# Swaps in an antibody Fv against an acyl carrier protein

The target is an acyl carrier protein from Paenibacillaceae.

Target sequence: MPEQWSKEQIEEKVKQLVHEQLRVEPADIRDDADFVDDYGADSLDLTELVISLEDEFSVRVPESEMKRLNSVGAVVGFLAEQQSK

Starting Fv, with heavy (HC) and light (LC) chains each numbered sequentially: VH: QVQLVQSGAEVKKPGASVKVSCRASGYISDFRAISWVRQAPGQGLEWMGWINPVKGTTDYSQKLQGRVTMTTDTSTNTVYMELRTLQSDDTAVYYCARGFVAIDGIIFAYAMDVWGQGTTVTVSS VL: DVVMTQSPLSLPVTLGQPASISCRSSQSLVHSNGRYLINWFQQGPGQSPRRLIYKASNRASGVPDRFSGSGSGTDFTLKISRVEAEDVGVYYCMQSTQLPLTFGGGTKVEIK

Modelled complex:
């Protein structure tokens, strides 16, 4: 059974992964910034980010969700949804 | 942490087949792949192919095309590698290793971050 | 196929001294994102390989900071700043820009 994370804990970890994986300075990380358009992520960067999310949160991310997971806000929303299921 | 546990050693005669299993202790995502890599005695590493254990899609090295089949059993989180028409130069330790495949197709199964313990296959007449 | 050429084939090193291993590819390993898709593995005696470095310079989790990777284009280097007894074994580079995935021939590191 997945560990229950608060929304604040989820956001903090997601921002840490964005900093580490996409090499974005913490001060530049915004909830609505697009990983591709604003941070220059490519498909490799996004795949590595998703794998890190799966490992950290013990969740499965279907390939069909990749298009929607394009910002910190979208990722946090998705992870919060997985916990309520 | 994910662990990959392989089946035990095999001794085979030329012309036979061998099927090696690799069981994962944890969830395997759409973005992970299992590669098979072999190492003949005293030699280096040779990539054999990979399988996406969720989708069942595979790519095999051209050297082994036609002799190798990789399959999965999702109910047991197990991947199988079958090598047919064995010859003495197929004697090797066979490893499974976890990697990932990027969606845009340029990077397939890099990083191999977790390796199985290896399965020794000996082919002798 | 991308050919990976390692040198030296054998590297005897004094404990506590640096070691350097070279890997050259027959083609550039650059991805469209500017990163180099080369990996380094260590295989201790009688053991499975373990990952040390990925994307040329990224250290894998749990790998000591005495290991570092560098290089660009077709020329790549793995360095061990101070060799320890546990560092013995065979080191392999591997390119992951295209199939088939190909390894270098290996560099055996031994303590003198």

All structures are computed rather than measured, as is every verdict on whether a swap strengthens, weakens or maintains binding.

## HC Ala102Leu + HC Tyr110His

In CDR-H3, HC Ala102 only grazes target Leu44 and Thr47, and HC Tyr110 has no stable contact. Predicted binding is essentially unchanged, so the starting design remains the current lead. HC Leu102 fits against both target residues, while HC His110 meets Leu44 and hydrogen-bonds to Glu48, but the extra contacts bring no evident benefit.

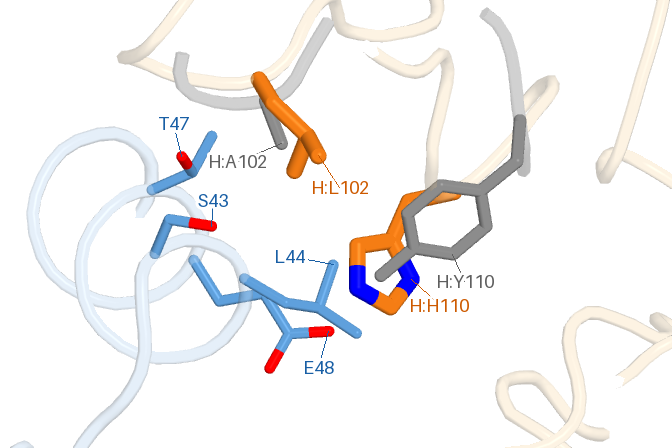
HC Ala102Leu and Tyr110His near target Ser43, Leu44, Thr47 and Glu48, with old side chains gray, new ones orange and target residues blue. Dashes in these pictures mark polar contacts in a single prediction; the text follows the consensus of the predictions, so the two can differ.

## HC Phe31Asn + HC Phe100Arg + LC Arg35Glu

HC Phe31, in CDR-H1, lies against target Thr47, Val50, Ile51, Glu63 and Met66. HC Phe100 covers target Leu44, Thr47, Glu48 and Ile51, and LC Arg35, in CDR-L1, pairs with target Asp45. The mutant is a poorer predicted binder and is dropped. It cannot be placed reliably on the target. Losing two hydrophobic rings and bringing an acid toward Asp45 could each contribute.

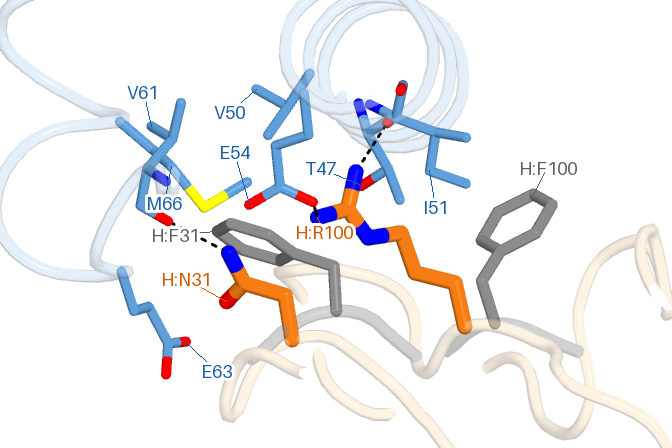
HC Phe31Asn and Phe100Arg with target Thr47, Val50, Ile51, Glu63 and Met66.

## HC Arg32Tyr + HC Phe100Leu + LC Asn33Arg

HC Arg32 touches target Ile51 and forms a salt bridge with Asp55. HC Phe100 spans the helical patch from Leu44 to Ile51, and LC Asn33 hydrogen-bonds to target Asp42. Predicted affinity is higher, making this mutant the current lead.

HC Tyr32 retains only Ile51, and HC Leu100 retains Thr47 and Ile51. LC Arg33 pairs with target Asp45 and bonds to the Gly40 backbone, while LC Ser32 picks up Asp42. A cation plausibly suits this acidic corner, though no swap is isolated.

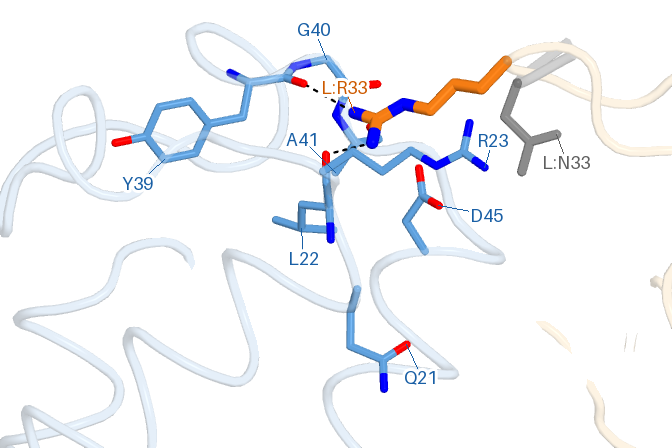
LC Asn33Arg near target Arg23, Gly40 and Asp45, with the old binder superimposed on the new pose.

## HC Ala102Leu + LC His31Tyr

HC Ala102 now rests against target Ser43, while LC His31 bonds to target Asp42 and touches Leu44. The pair is superior by the score and joins the current lead. HC Leu102 reaches target Leu44 and Thr47, and LC Tyr31 keeps Leu44 without the hydrogen bond. Better burial of Leu44 may help, although the leucine's earlier neutral showing suggests that context or the tyrosine matters.

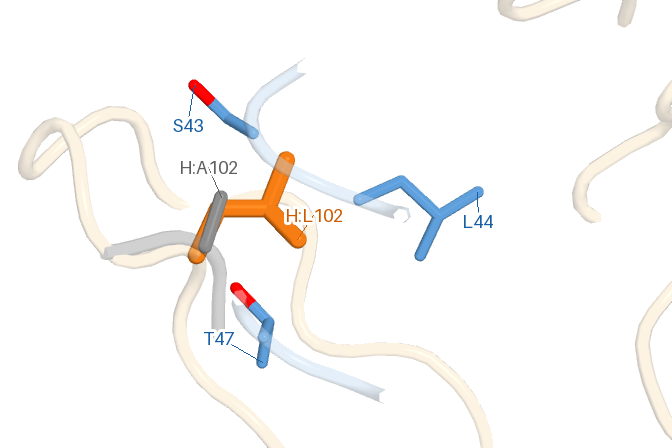
HC Ala102Leu beside target Ser43, Leu44 and Thr47.

## HC Ser29Phe + LC Lys55Asn

HC Ser29 hydrogen-bonds to target Glu54, and LC Lys55, in CDR-L2, forms a salt bridge with target Glu48. Predicted binding is much weaker, and the current lead stands. The mutant yields no dependable model of the complex. Phenylalanine cannot donate the bond and asparagine carries no charge, so both glutamates probably lose well-matched partners.

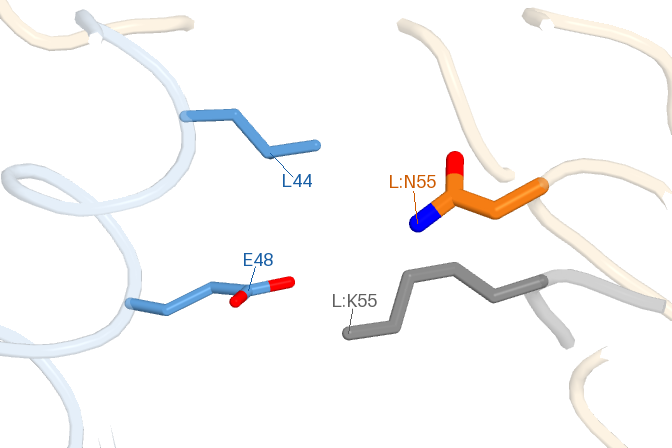
LC Lys55Asn with target Leu44 and Glu48.

## HC Tyr27Phe + HC Ile106Val + HC Ala111Gly

HC Tyr27, in CDR-H1, bonds to target Glu54 and leans on Arg60. HC Ile106 and Ala111 make no lasting target contact. This mutant is a better predicted binder and becomes the current lead.

HC Phe27 settles against target Glu54, Val59 and Arg60, and HC Phe31 also gains Glu54. Without its hydroxyl, the ring may sit more snugly. HC Val106 and Gly111 stay off the target but could affect the shape of CDR-H3.

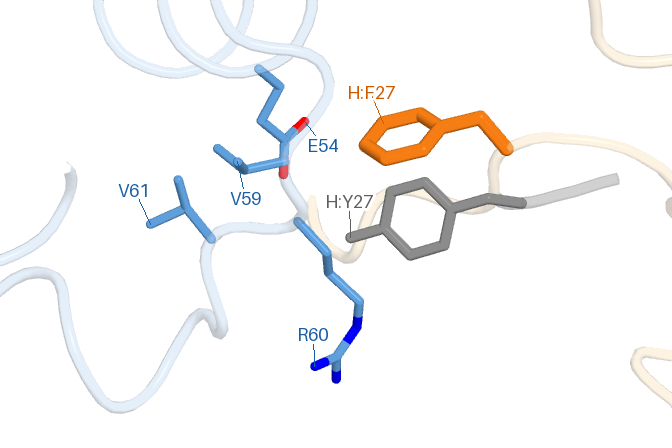
HC Tyr27Phe among target Glu54, Val59, Arg60 and Val61.

## HC Phe27Ile + HC Val101Asn + LC Lys55Tyr

HC Phe27 covers target Glu54, Val59 and Arg60, HC Val101 brushes target Thr47, and LC Lys55 pairs with target Glu48. The mutant is inferior by the score and is set aside.

HC Ile27 holds only Arg60, adding a backbone hydrogen bond, and HC Asn101 remains marginal. LC Tyr55 meets Leu44 and bonds to Glu48, but HC Tyr110 loses Glu48 and LC Arg33 loses a salt bridge to target Asp42. Reduced ring coverage and charge pairing are plausible costs.

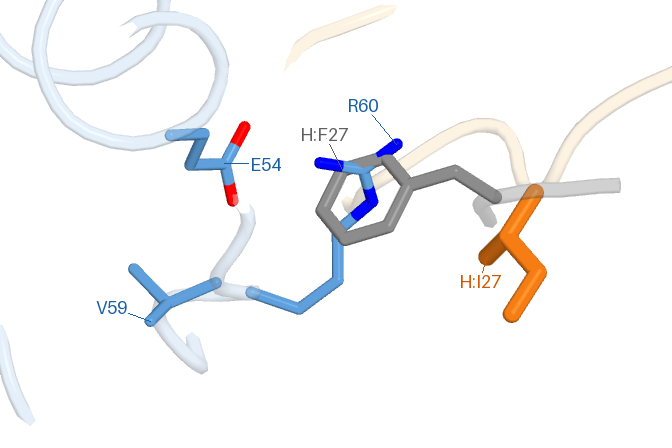
HC Phe27Ile beside target Glu54, Val59 and Arg60.

## HC Val101Pro + HC Leu102Pro

HC Val101 skims target Thr47, and HC Leu102 sits against target Ser43 and Leu44. Predicted affinity is far lower, so neither swap is kept. Neither proline holds a contact, and HC Ile103 loses target Leu46 and a backbone bond to Thr47. Consecutive prolines restrict the backbone and likely bend CDR-H3 away.

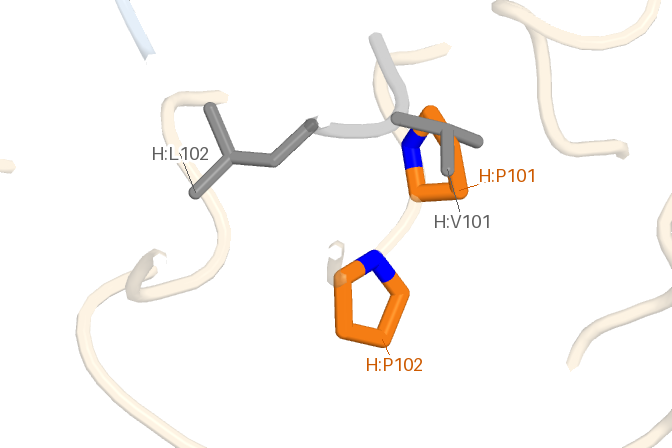
HC Val101Pro and Leu102Pro, with the old binder superimposed on the new pose.

## HC Tyr110His + LC Val30Leu

HC Tyr110 rests against target Glu48 and hydrogen-bonds to it, while LC Val30 has no stable contact. Predicted binding is stronger, and both swaps enter the current lead. HC His110 keeps the same interactions, LC Leu30 stays off the target, and HC Asp104 loses its bond to target Ser43. These contacts do not explain the gain.

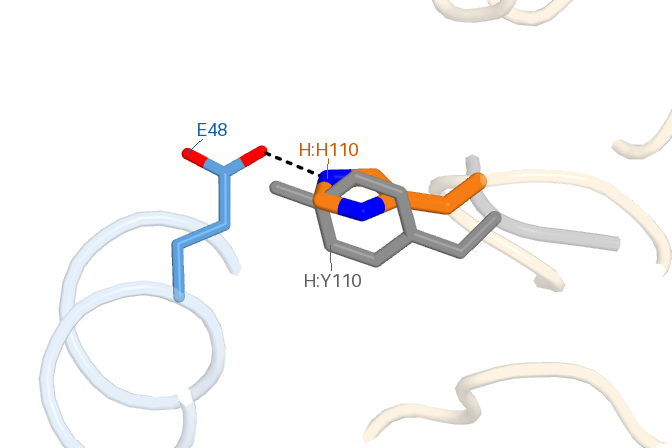
HC Tyr110His next to target Glu48.

## HC Ser29Gly + HC Asp30Leu + LC Arg33Phe

HC Ser29 bonds to target Glu54, and HC Asp30 to the target Glu63 backbone. LC Arg33 bridges target Asp42 and Asp45, close to the like-charged Arg23. The mutant is a much poorer predicted binder and is discarded.

HC Gly29 loses contact, HC Leu30 touches Glu63 without bonding, and LC Phe33 lies against Arg23. HC Phe27 also slips off target Glu54 and Val59. Nonpolar contact apparently cannot replace the lost polar bonds.

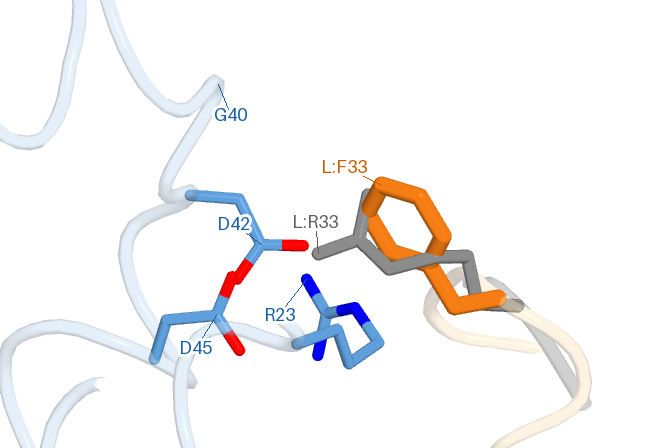
LC Arg33Phe near target Arg23, Gly40, Asp42 and Asp45.

## HC Phe31Val + HC Leu102Tyr + LC Arg35Tyr

HC Phe31 nestles among target Val50, Ile51, Glu54, Val61, Glu63 and Met66. HC Leu102 covers target Ser43, Leu44 and Thr47, and LC Arg35 pairs with target Asp42 and Asp45. By the score the mutant is markedly inferior, leaving the current lead in place. Its placement is too uncertain to read contacts from. Valine may underfill its site, HC Tyr102 may crowd the helix, and LC Tyr35 cannot form salt bridges.

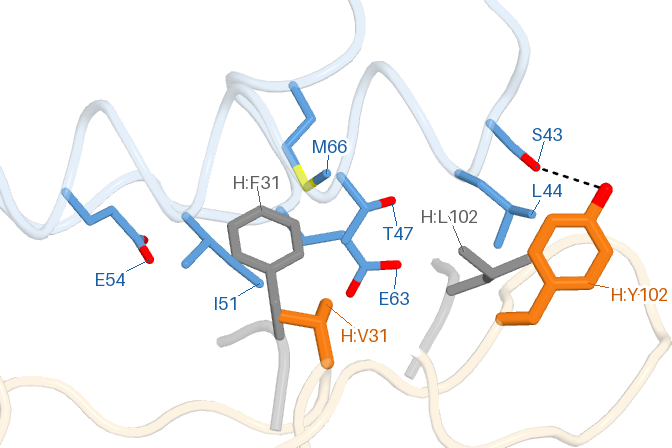
HC Phe31Val and Leu102Tyr with target Leu44, Thr47, Ile51 and Met66.

## HC Phe27Asp + HC Ile103Val + LC Tyr31Thr

HC Phe27 lies on target Glu54, Val59 and Arg60, HC Ile103 on target Glu63 and Met66, and LC Tyr31 on target Leu44. Predicted affinity falls steeply, and the swaps are dropped. No trustworthy binding geometry emerges. All three side chains shrink, probably leaving gaps, and the aspartate may repel Glu54.

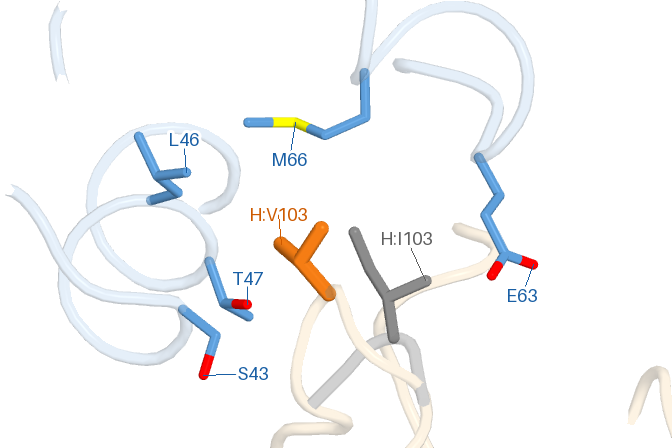
HC Ile103Val with target Leu46, Thr47, Glu63 and Met66.

## HC Tyr32Phe + HC Ala109Leu + LC Arg33Leu

HC Tyr32 contacts target Ile51, HC Ala109 grazes target Leu44, and LC Arg33 pairs with target Asp42 and Asp45. The current lead stays, as predicted binding is far weaker. HC Phe32 keeps Ile51 and HC Leu109 reaches Leu44 and Thr47, but LC Leu33 only brushes target Arg23, and HC Phe31 loses target Glu54 and Val61. As with LC Phe33, the missing salt bridges are a likely cause.

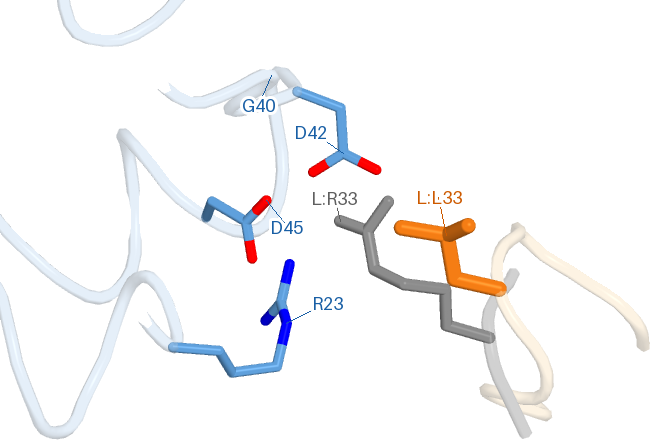
LC Arg33Leu near target Arg23, Gly40, Asp42 and Asp45.

## HC Ile28Ser + HC Asp30Arg

The HC Ile28 backbone bonds to target Arg60, and HC Asp30 bonds to the target Glu63 backbone. This mutant proves a far poorer predicted binder and is not retained.

HC Ser28 hardly reaches Arg60. HC Arg30 pairs with target Glu54 and bonds to the Val61 backbone, but sits against the like-charged Arg60. HC Phe27 loses its target contacts, suggesting that the new salt bridge comes with a displaced CDR-H1.

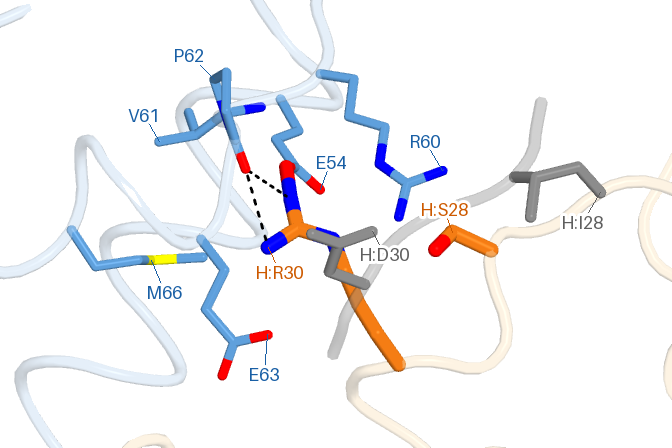
HC Asp30Arg and Ile28Ser near target Glu54, Arg60, Val61 and Glu63.

## HC Phe31Tyr + LC Tyr31Val

HC Phe31 occupies the site lined by target Val50, Ile51, Val61 and Met66, while LC Tyr31 covers target Leu44. Predicted affinity is lower, so the current lead is unchanged.

HC Tyr31 bonds to the backbone of target Val61, Pro62 and Glu63 but loses Ile51. LC Val31 scarcely meets Leu44, and HC Phe27 loses target Val59. The new hydrogen bonds seem not to repay the lost hydrophobic contact.

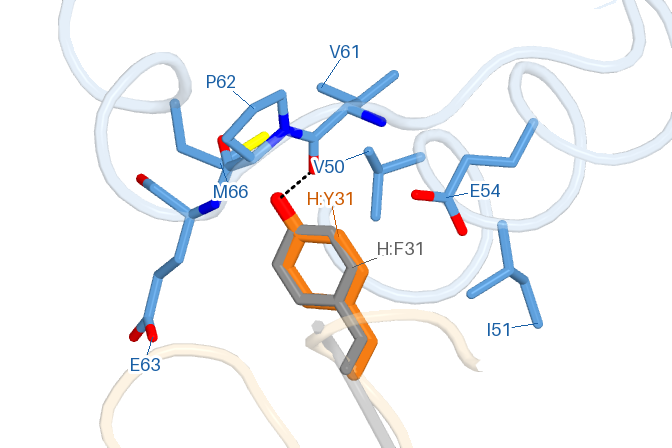
HC Phe31Tyr among target Val50, Ile51, Val61, Pro62, Glu63 and Met66.

## The final design and what the target favors

The best design carries HC Tyr27Phe + Arg32Tyr + Phe100Leu + Ala102Leu + Ile106Val + Tyr110His + Ala111Gly and LC Val30Leu + His31Tyr + Asn33Arg. Its predicted binding is much stronger than that of the start, and its interface is modelled with confidence.

Final sequence: VH: QVQLVQSGAEVKKPGASVKVSCRASGFISDFYAISWVRQAPGQGLEWMGWINPVKGTTDYSQKLQGRVTMTTDTSTNTVYMELRTLQSDDTAVYYCARGLVLIDGVIFAHGMDVWGQGTTVTVSS VL: DVVMTQSPLSLPVTLGQPASISCRSSQSLLYSRGRYLINWFQQGPGQSPRRLIYKASNRASGVPDRFSGSGSGTDFTLKISRVEAEDVGVYYCMQSTQLPLTFGGGTKVEIK

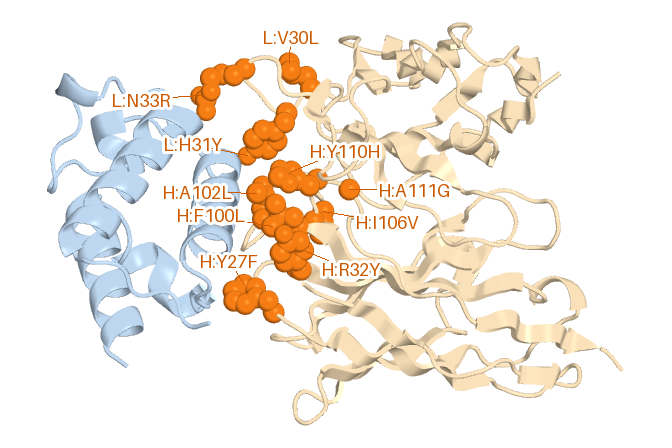
The final complex, with the target pale blue, the binder pale orange and side chains that differ from the start as orange spheres.

The predictions favor hydrophobic coverage flanked by partners for the target's acids, though grouped swaps leave individual contributions uncertain. In CDR-H1, they favor HC Phe31 against target Val50, Ile51 and Met66, and HC Phe27 against Val59 and Arg60. Aliphatic HC Leu100, Leu102 and Ile103 cover the helical surface around target Thr47 and Met66, while the rings of LC Tyr31 and HC Tyr32 cover Leu44 and Ile51.

Among polar positions, they favor LC Arg33 and Arg35 facing target Asp42 and Asp45, despite nearby Arg23, and LC Lys55 with HC His110 facing Glu48. Compact hydrogen-bonding side chains suit HC Ser29 and Asp30, opposite target Glu54 and the Glu63 backbone.

The predictions argue against removing the light-chain cations, shrinking the contacting rings at HC 27, HC 31 or LC 31, placing arginine beside target Arg60, or putting prolines at HC 101 and 102. New contacts offer little when established ones are lost along the way.